User: The target is a protein tyrosine phosphatase from Gammaproteobacteria.

Target sequence: MEKPMGGVYLDGEIAHLKSLGITLVVSLLDELNTQALGLMLEDMVCRSHDVAFIHTPVRDRSAPSSSQDFIDAVVATYDHVVGGGLGVAHCWAGIGRTGLFAGSLLVRHGKEPHAAFRQVAKARGEPVPDTREQVDWLLAHQQVLQQN

Starting minibinder: QPVREVDRVLDGEEWRITRVGNYIFLRLPAPGGIQIIQALRLPDEELAEALFAEIAAASKIAEVRRLRRELRDQGRARPYLIFRDLRADEADQ

Here is the predicted structure of the unmutated complex.
């Protein structure tokens, strides 16, 4: 049986990520999946290990329902990473939503959106993003992501 | 505890594949930029070592993708995307 990520195992999982040098955890899970995976205490457990935590829920296969909240999370993650930190992003499916987040991070860093998606796709070995809605969202927000 | 690492060329791209305990990291070069690293968490070091050996022997990214999908579908691998700034690494030399 596979070891679960959350619940009684959450403290050990975060401690392990910290031991690998992770300094920031970003969750893209919605509330239902957060509860189902036993991750309701992820923020508190991260803080107990001196790991920063950001939660920006996104529905599966969708663009963010709040563009500003998502952009704020991307900017905060970008600032953490360029400041020398090591960030990790997760969601249950692990494909489309993390791909859009990663692509947004690269656009913040100066890449054109299609080039950003190509870099993420190469790194994952999987097509990115999942949907045209996600492509359109990143194209529409390039200028905002590339502002200070 | 042993760290294992190998450089591979998959579909014309240079990759660095690293095993640390029950994690496998797949890294592409990103000079002067934000590196995106795929990490796979496995349930134990034995499975991680077996997967590392298969990835190290792979000649195409499609083989790596199939292995990951199979383990994920069985609930035995958890993927993460990791972000780092390679410029920060240069400062630590």

All structures and binding outcomes here are computed, not measured.

In the first trial, would I34M, R68N, Q74L and F83L bind better or worse than the start?

Reply: Far worse, by prediction, with no reliable binding arrangement. In the start, binder Phe83 packs against target Ala89, Phe101, Ala102 and Leu105, Ile34 against target Leu106 and His109, and Arg68 hydrogen-bonds to target Arg124's backbone. Leucine may underfill Phe83's site, but no substitution is isolated.

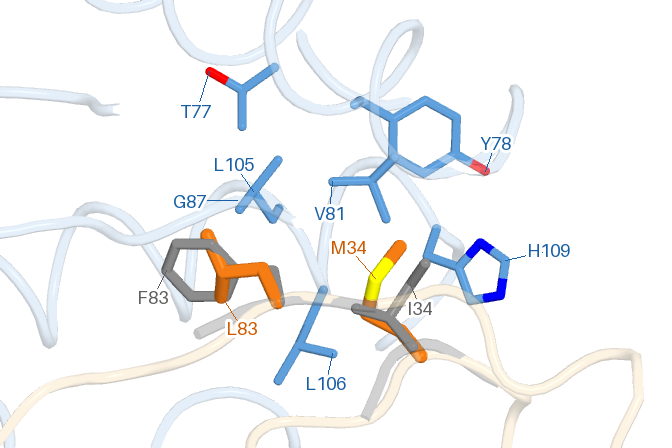
F83L and I34M near target Leu105, Leu106 and His109, with old side chains gray, new ones orange and target residues blue. In every panel, a dashed line is a polar contact in that particular model; the text follows the consensus of the predictions, so the two can differ.

User: Is my colleague right that P43T binds more poorly than the running best?

Reply: No, predicted binding is comparable, so the start stays. Neither proline nor threonine at this loop position makes steady contact with the target.

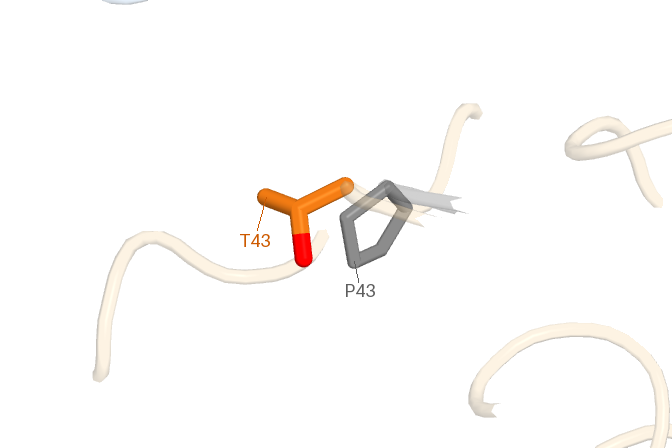
P43T, with no target residue close enough to draw.

User: Is the variant with F25W, L81Y, F83H and R84E affinity-enhancing, affinity-reducing or neutral?

Reply: Strongly affinity-reducing in the prediction, with no dependable placement. Binder Leu81 and Phe83 normally form backbone hydrogen bonds with target Ala89 and Gly87, pairing strand with strand. Bulkier tyrosine and more polar histidine may disturb that fit, though the other substitutions could contribute.

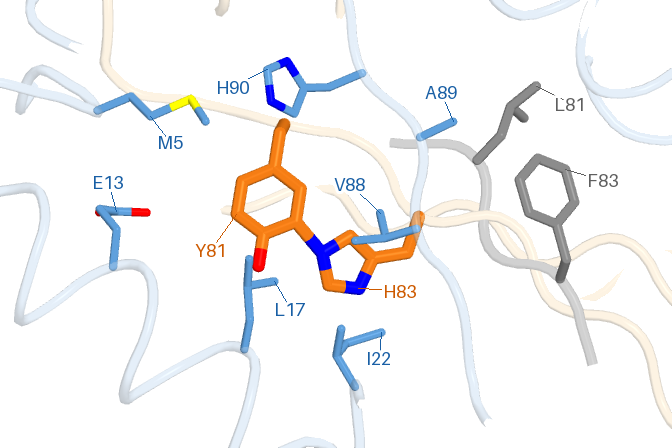
F83H and L81Y laid onto the earlier pose, near target Val88, Ala89 and His90.

User: How would E13D, I61R, Y80Q and D85L change engagement with the target?

Reply: They strengthen predicted engagement, giving a new running best. Binder Asp13 keeps the salt bridge to target Lys122 and adds packing, while Arg61 grazes that lysine. Gln80 retains target Val88 but loses His90. Leu85 loses target Val81 but keeps Val82, a greasy neighbour that plausibly suits leucine better than aspartate. Credit cannot be divided.

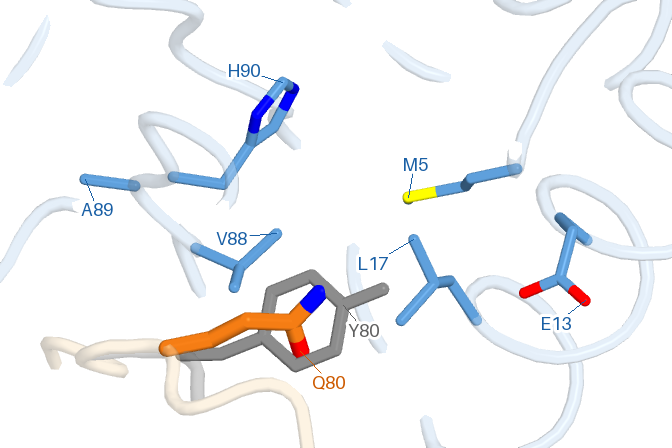
Y80Q near target Val88, Ala89 and His90.

User: Would I36T, Q80E, L81D and F83M bind better or worse than the running best?

Reply: Far worse, as modelled, and no trustworthy complex emerges. Binder Ile36 had packed against target Leu106, Val120 and Ala123, and Leu81 against target Thr98. Burying polar or charged groups there is probably costly, but Phe83's ring is also gone.

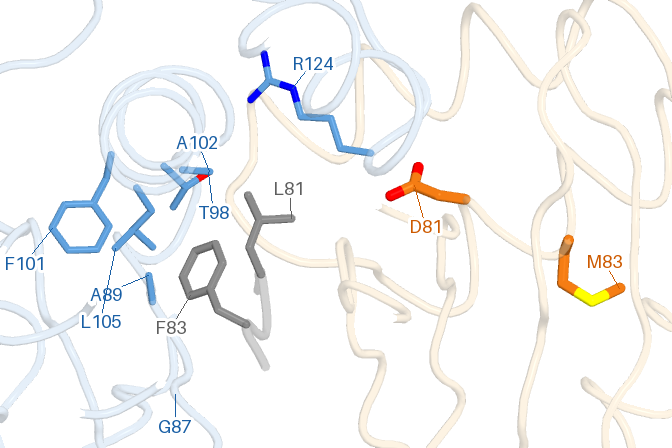
F83M and L81D laid onto the earlier pose, near target Thr98, Phe101 and Leu105.

User: My colleague thinks L28M weakens binding. Is that true?

Reply: No, computed binding is similar, and Leu28 stays. Methionine, another hydrophobic side chain, packs against target Lys122 from this loop as leucine does.

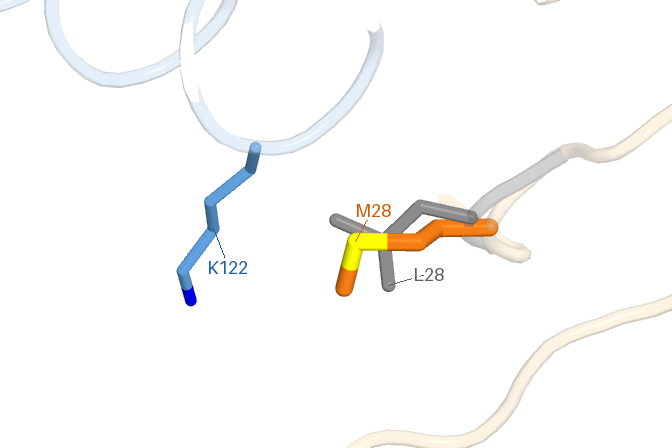
L28M beside target Lys122.

User: How would you classify D13E, G33S, R41S and R84Q together?

Reply: As sharply affinity-reducing, by prediction. Binder positions 13, 33 and 84 keep their contacts, but Ser41 loses arginine's packing and salt bridge with target Glu13, and binder Arg78 leaves target Trp92. The lost charge pair is a plausible, unproven cause.

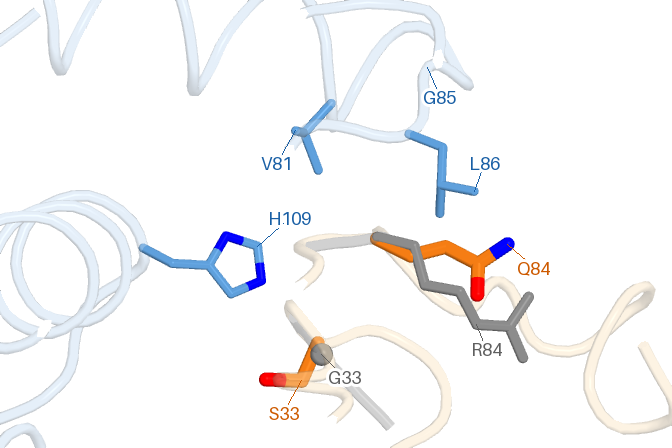
R84Q and G33S near target Leu86 and His109.

User: What would D13E, R68V, Q80F and L85R do to engagement?

Reply: They leave predicted engagement about unchanged and are not kept. Binder Val68 gives up arginine's bonds to target Arg124 and Glu126, while Phe80 adds target Leu17 and Arg85 adds target Val81. Gains and losses may cancel. Binder Glu13 still pairs with target Lys122.

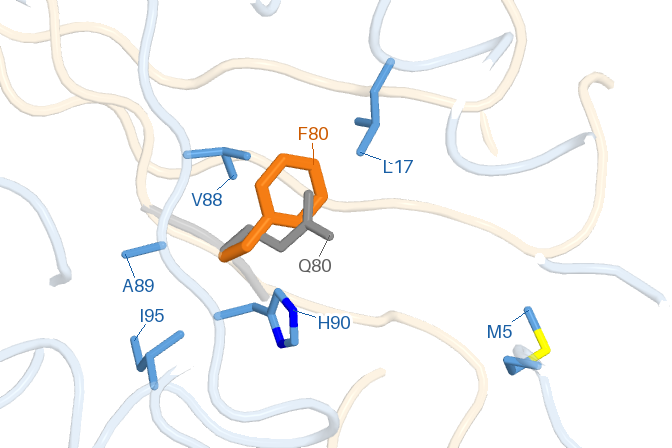
Q80F near target Leu17 and Val88.

User: Would N22D, I36W, R65L and R78Q bind better or worse?

Reply: Far worse in the prediction, without a credible bound position. Tryptophan may crowd binder Ile36's site at target Leu106 and Ala123. The variant also removes the arginines that bond to target Gly125's backbone and Glu13, so the cause is uncertain.

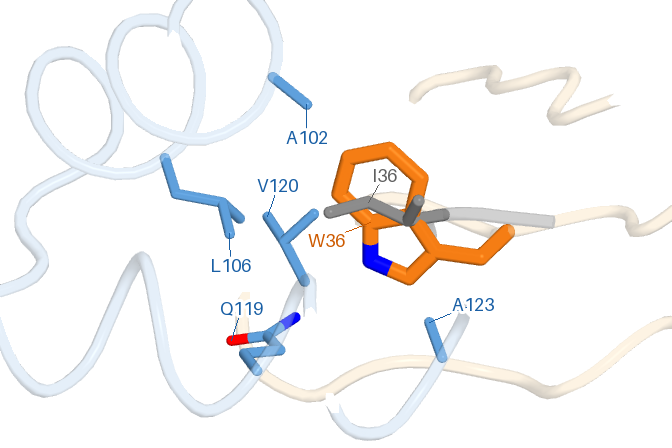
I36W near target Leu106, Val120 and Ala123.

User: Does R68I bind more poorly, as my colleague suspects?

Reply: No, it is predicted to bind more strongly and becomes the running best. Yet this helix position loses its hydrogen bond to target Arg124's backbone and its salt bridge to Glu126. Elsewhere, binder Val20 gains packing on target Leu20, and Gln38 trades a hydrogen bond for packing on target Arg124. The contacts do not clearly explain the gain.

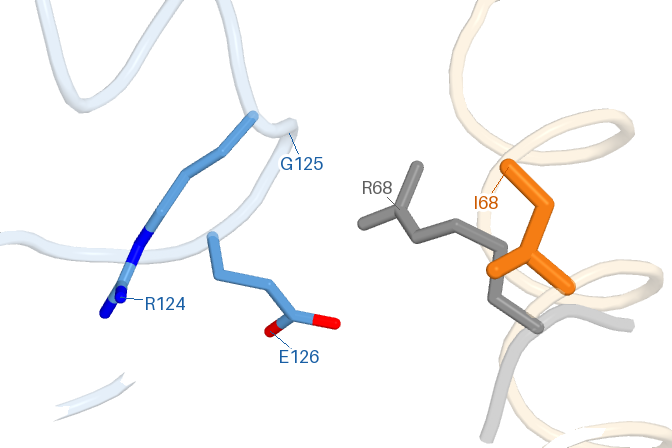
R68I near target Arg124, Gly125 and Glu126.

User: Where would you class I36V, A39M, A53R and I82V?

Reply: As affinity-enhancing, by prediction, and all are carried forward. Binder Met39 reaches target Leu17, which alanine did not. The smaller Val36 still packs on target Leu106 and Ala123, and Val82 on target Ile22, Leu86 and Val88. Arg53 makes no steady contact. Methionine's added hydrophobic packing may help, but it is not tested alone.

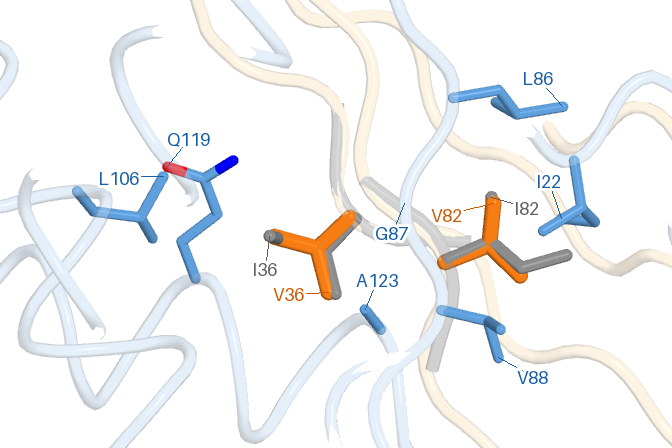
I82V and I36V near target Ile22, Val88, Leu106 and Ala123.

User: How would A30S, M39L, R61D and V82M affect engagement?

Reply: They weaken predicted engagement, so the running best stands. Binder Leu39 loses target Leu17, Met82 loses target Ile22, and Asp61 drops arginine's hydrogen bonds to the backbone of target Ala123 and Arg124. Aspartate cannot donate such bonds, though any of these losses could matter.

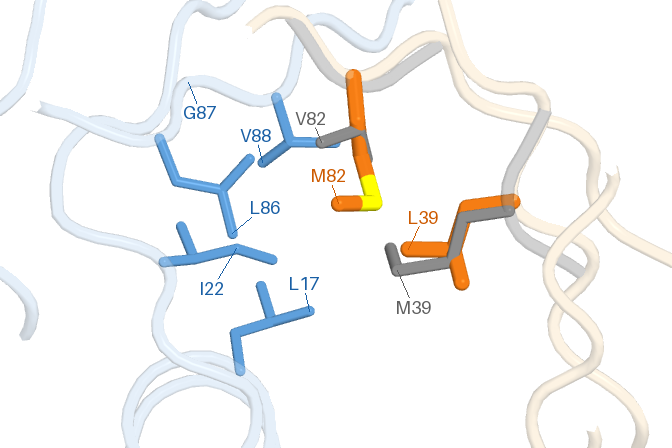
V82M and M39L near target Leu17, Ile22 and Val88.

User: Would L28P bind better or worse than the running best?

Reply: Neither; it is predicted to be about the same and is not adopted. Proline packs on target Ala123 instead of Lys122, and binder Gly32 loses a backbone hydrogen bond to target His109. This loop position seems tolerant.

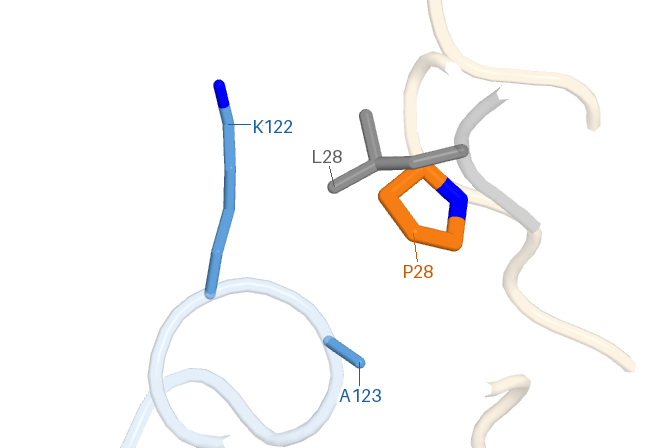
L28P beside target Lys122 and Ala123.

User: My colleague expects poorer binding from Y23L, I34L, Q38D and R65Y. Do you agree?

Reply: Yes, predicted binding is far poorer. Binder Leu23 keeps target His16 but loses Leu17 and Leu20, suggesting that tyrosine's ring spans this helix better. Leu34 swaps target Tyr78 for Leu105, Tyr65 loses target Glu126, and Asp38 still touches target Arg124. Binder Arg61's hydrogen bonds also vanish, so blame stays unassigned.

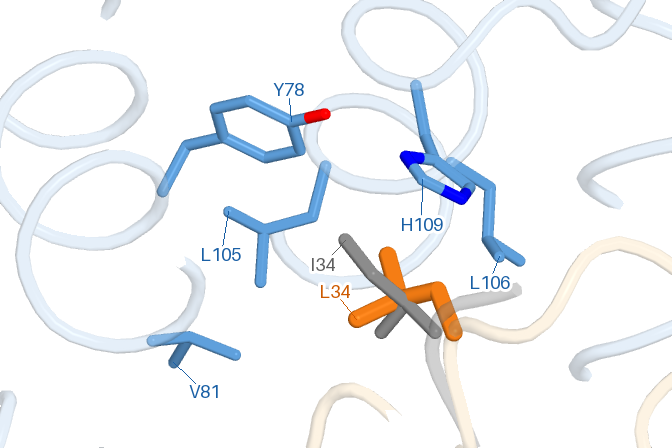
I34L near target Tyr78, Leu105, Leu106 and His109.

User: Do W15T, F25L, R41K and R78G enhance affinity, reduce it or neither?

Reply: They reduce predicted affinity. Binder Thr15 loses target Lys122 and Ala123, Leu25 loses target Leu20, and Gly78 loses target Glu13 and Trp92. The shorter replacements probably cannot reach, and Lys41's new salt bridge to target Glu13 apparently does not compensate.

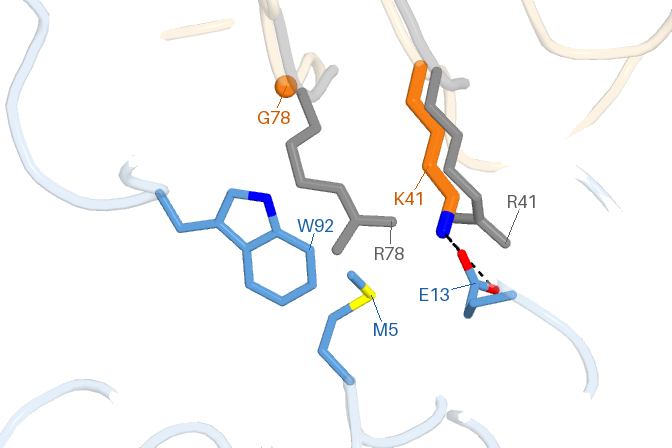
R78G and R41K near target Met5, Glu13 and Trp92.

User: How would V36W change engagement?

Reply: It greatly weakens predicted engagement, leaving no convincing complex. Binder Val36 sits against target Leu106 and Ala123, where isoleucine also fits. This lone substitution suggests tryptophan is too large, and it could account for the earlier result with I36W.

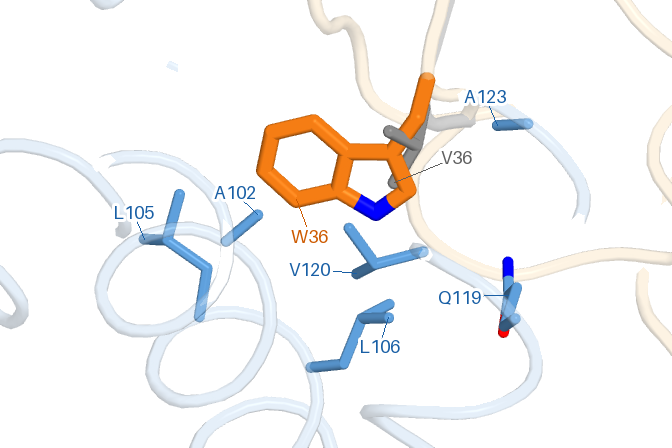
V36W near target Leu106, Val120 and Ala123.

User: Would Q1E, L28Y, M39I and F83W bind better or worse?

Reply: Far worse, as computed, with no reliable docking. Tryptophan may overfill binder Phe83's site among target Ala89, Ala102 and Leu105. Met39, which touches target Leu17, and Leu28 also change, so this remains an inference.

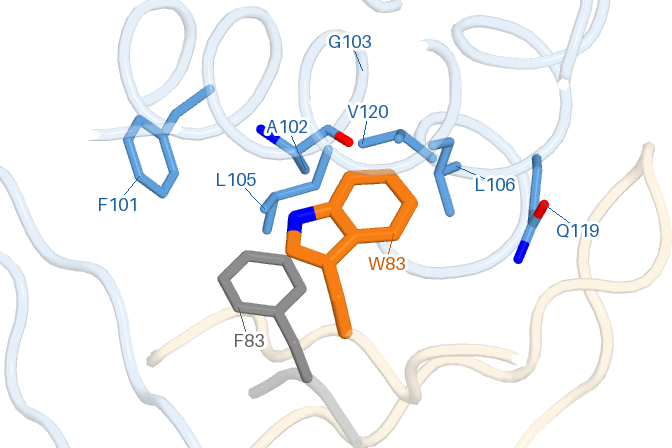
F83W laid onto the earlier pose, near target Phe101, Ala102 and Leu105.

User: Is my colleague right to think F83Y binds more poorly?

Reply: Yes, it is predicted to be worse. Tyrosine keeps phenylalanine's contacts and adds packing on target Gly87 and Val88, but binder Leu81 loses its backbone hydrogen bond to target Ala89. The extra hydroxyl probably fits this nonpolar site badly and disturbs the strand pairing.

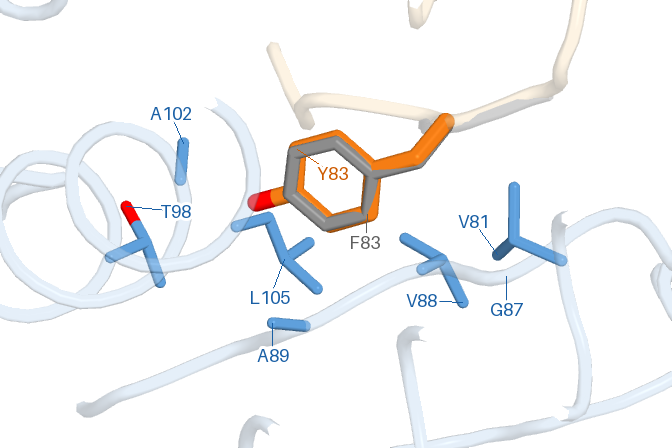
F83Y near target Gly87, Ala89, Ala102 and Leu105.

User: Which design is best overall, and what does this target want?

Reply: The best carries E13D, I36V, A39M, A53R, I61R, R68I, Y80Q, I82V and D85L. It is predicted to bind far better than the start, with a confidently modelled interface.

Final sequence: QPVREVDRVLDGDEWRITRVGNYIFLRLPAPGGIQVIQMLRLPDEELAEALFREIAAASKRAEVRRLIRELRDQGRARPQLVFRLLRADEADQ

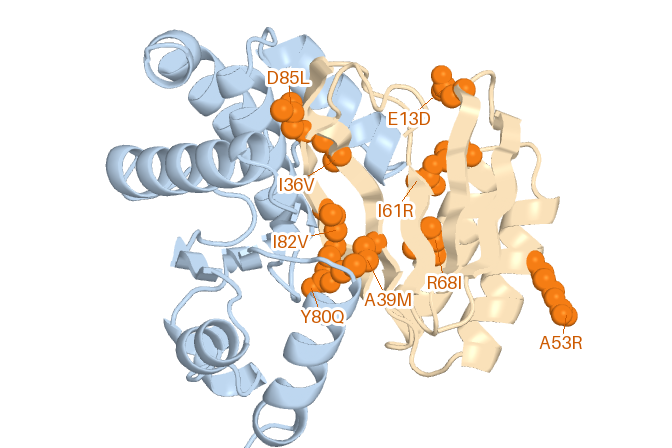
The final complex, with the target pale blue, the binder pale orange and side chains that differ from the start as orange spheres.

The predictions favor a binder strand that pairs with target Gly87 and Ala89, carrying leucine at 81, valine at 82 and phenylalanine at 83. Nearby, they favor compact, branched hydrophobic residues, Ile34 and Val36, against target Leu106. Single substitutions argue against tyrosine at 83 and tryptophan at 36, and every other replacement of Phe83 occurs in a far weaker predicted binder.

Evidence from grouped substitutions is less certain. It favors binder Tyr23, Phe25 and Met39 over target Leu17 and Leu20, Trp15 and an acidic residue 13 at target Lys122, Arg61 donating hydrogen bonds to the backbone of target Ala123 and Arg124, and Arg41 and Arg78 near target Glu13. It cautions against shrinking those aromatic side chains or making positions 36 and 81 polar. Binder positions 28 and 43 appear tolerant, while 68 is predicted to do better with isoleucine than with arginine, despite losing a salt bridge.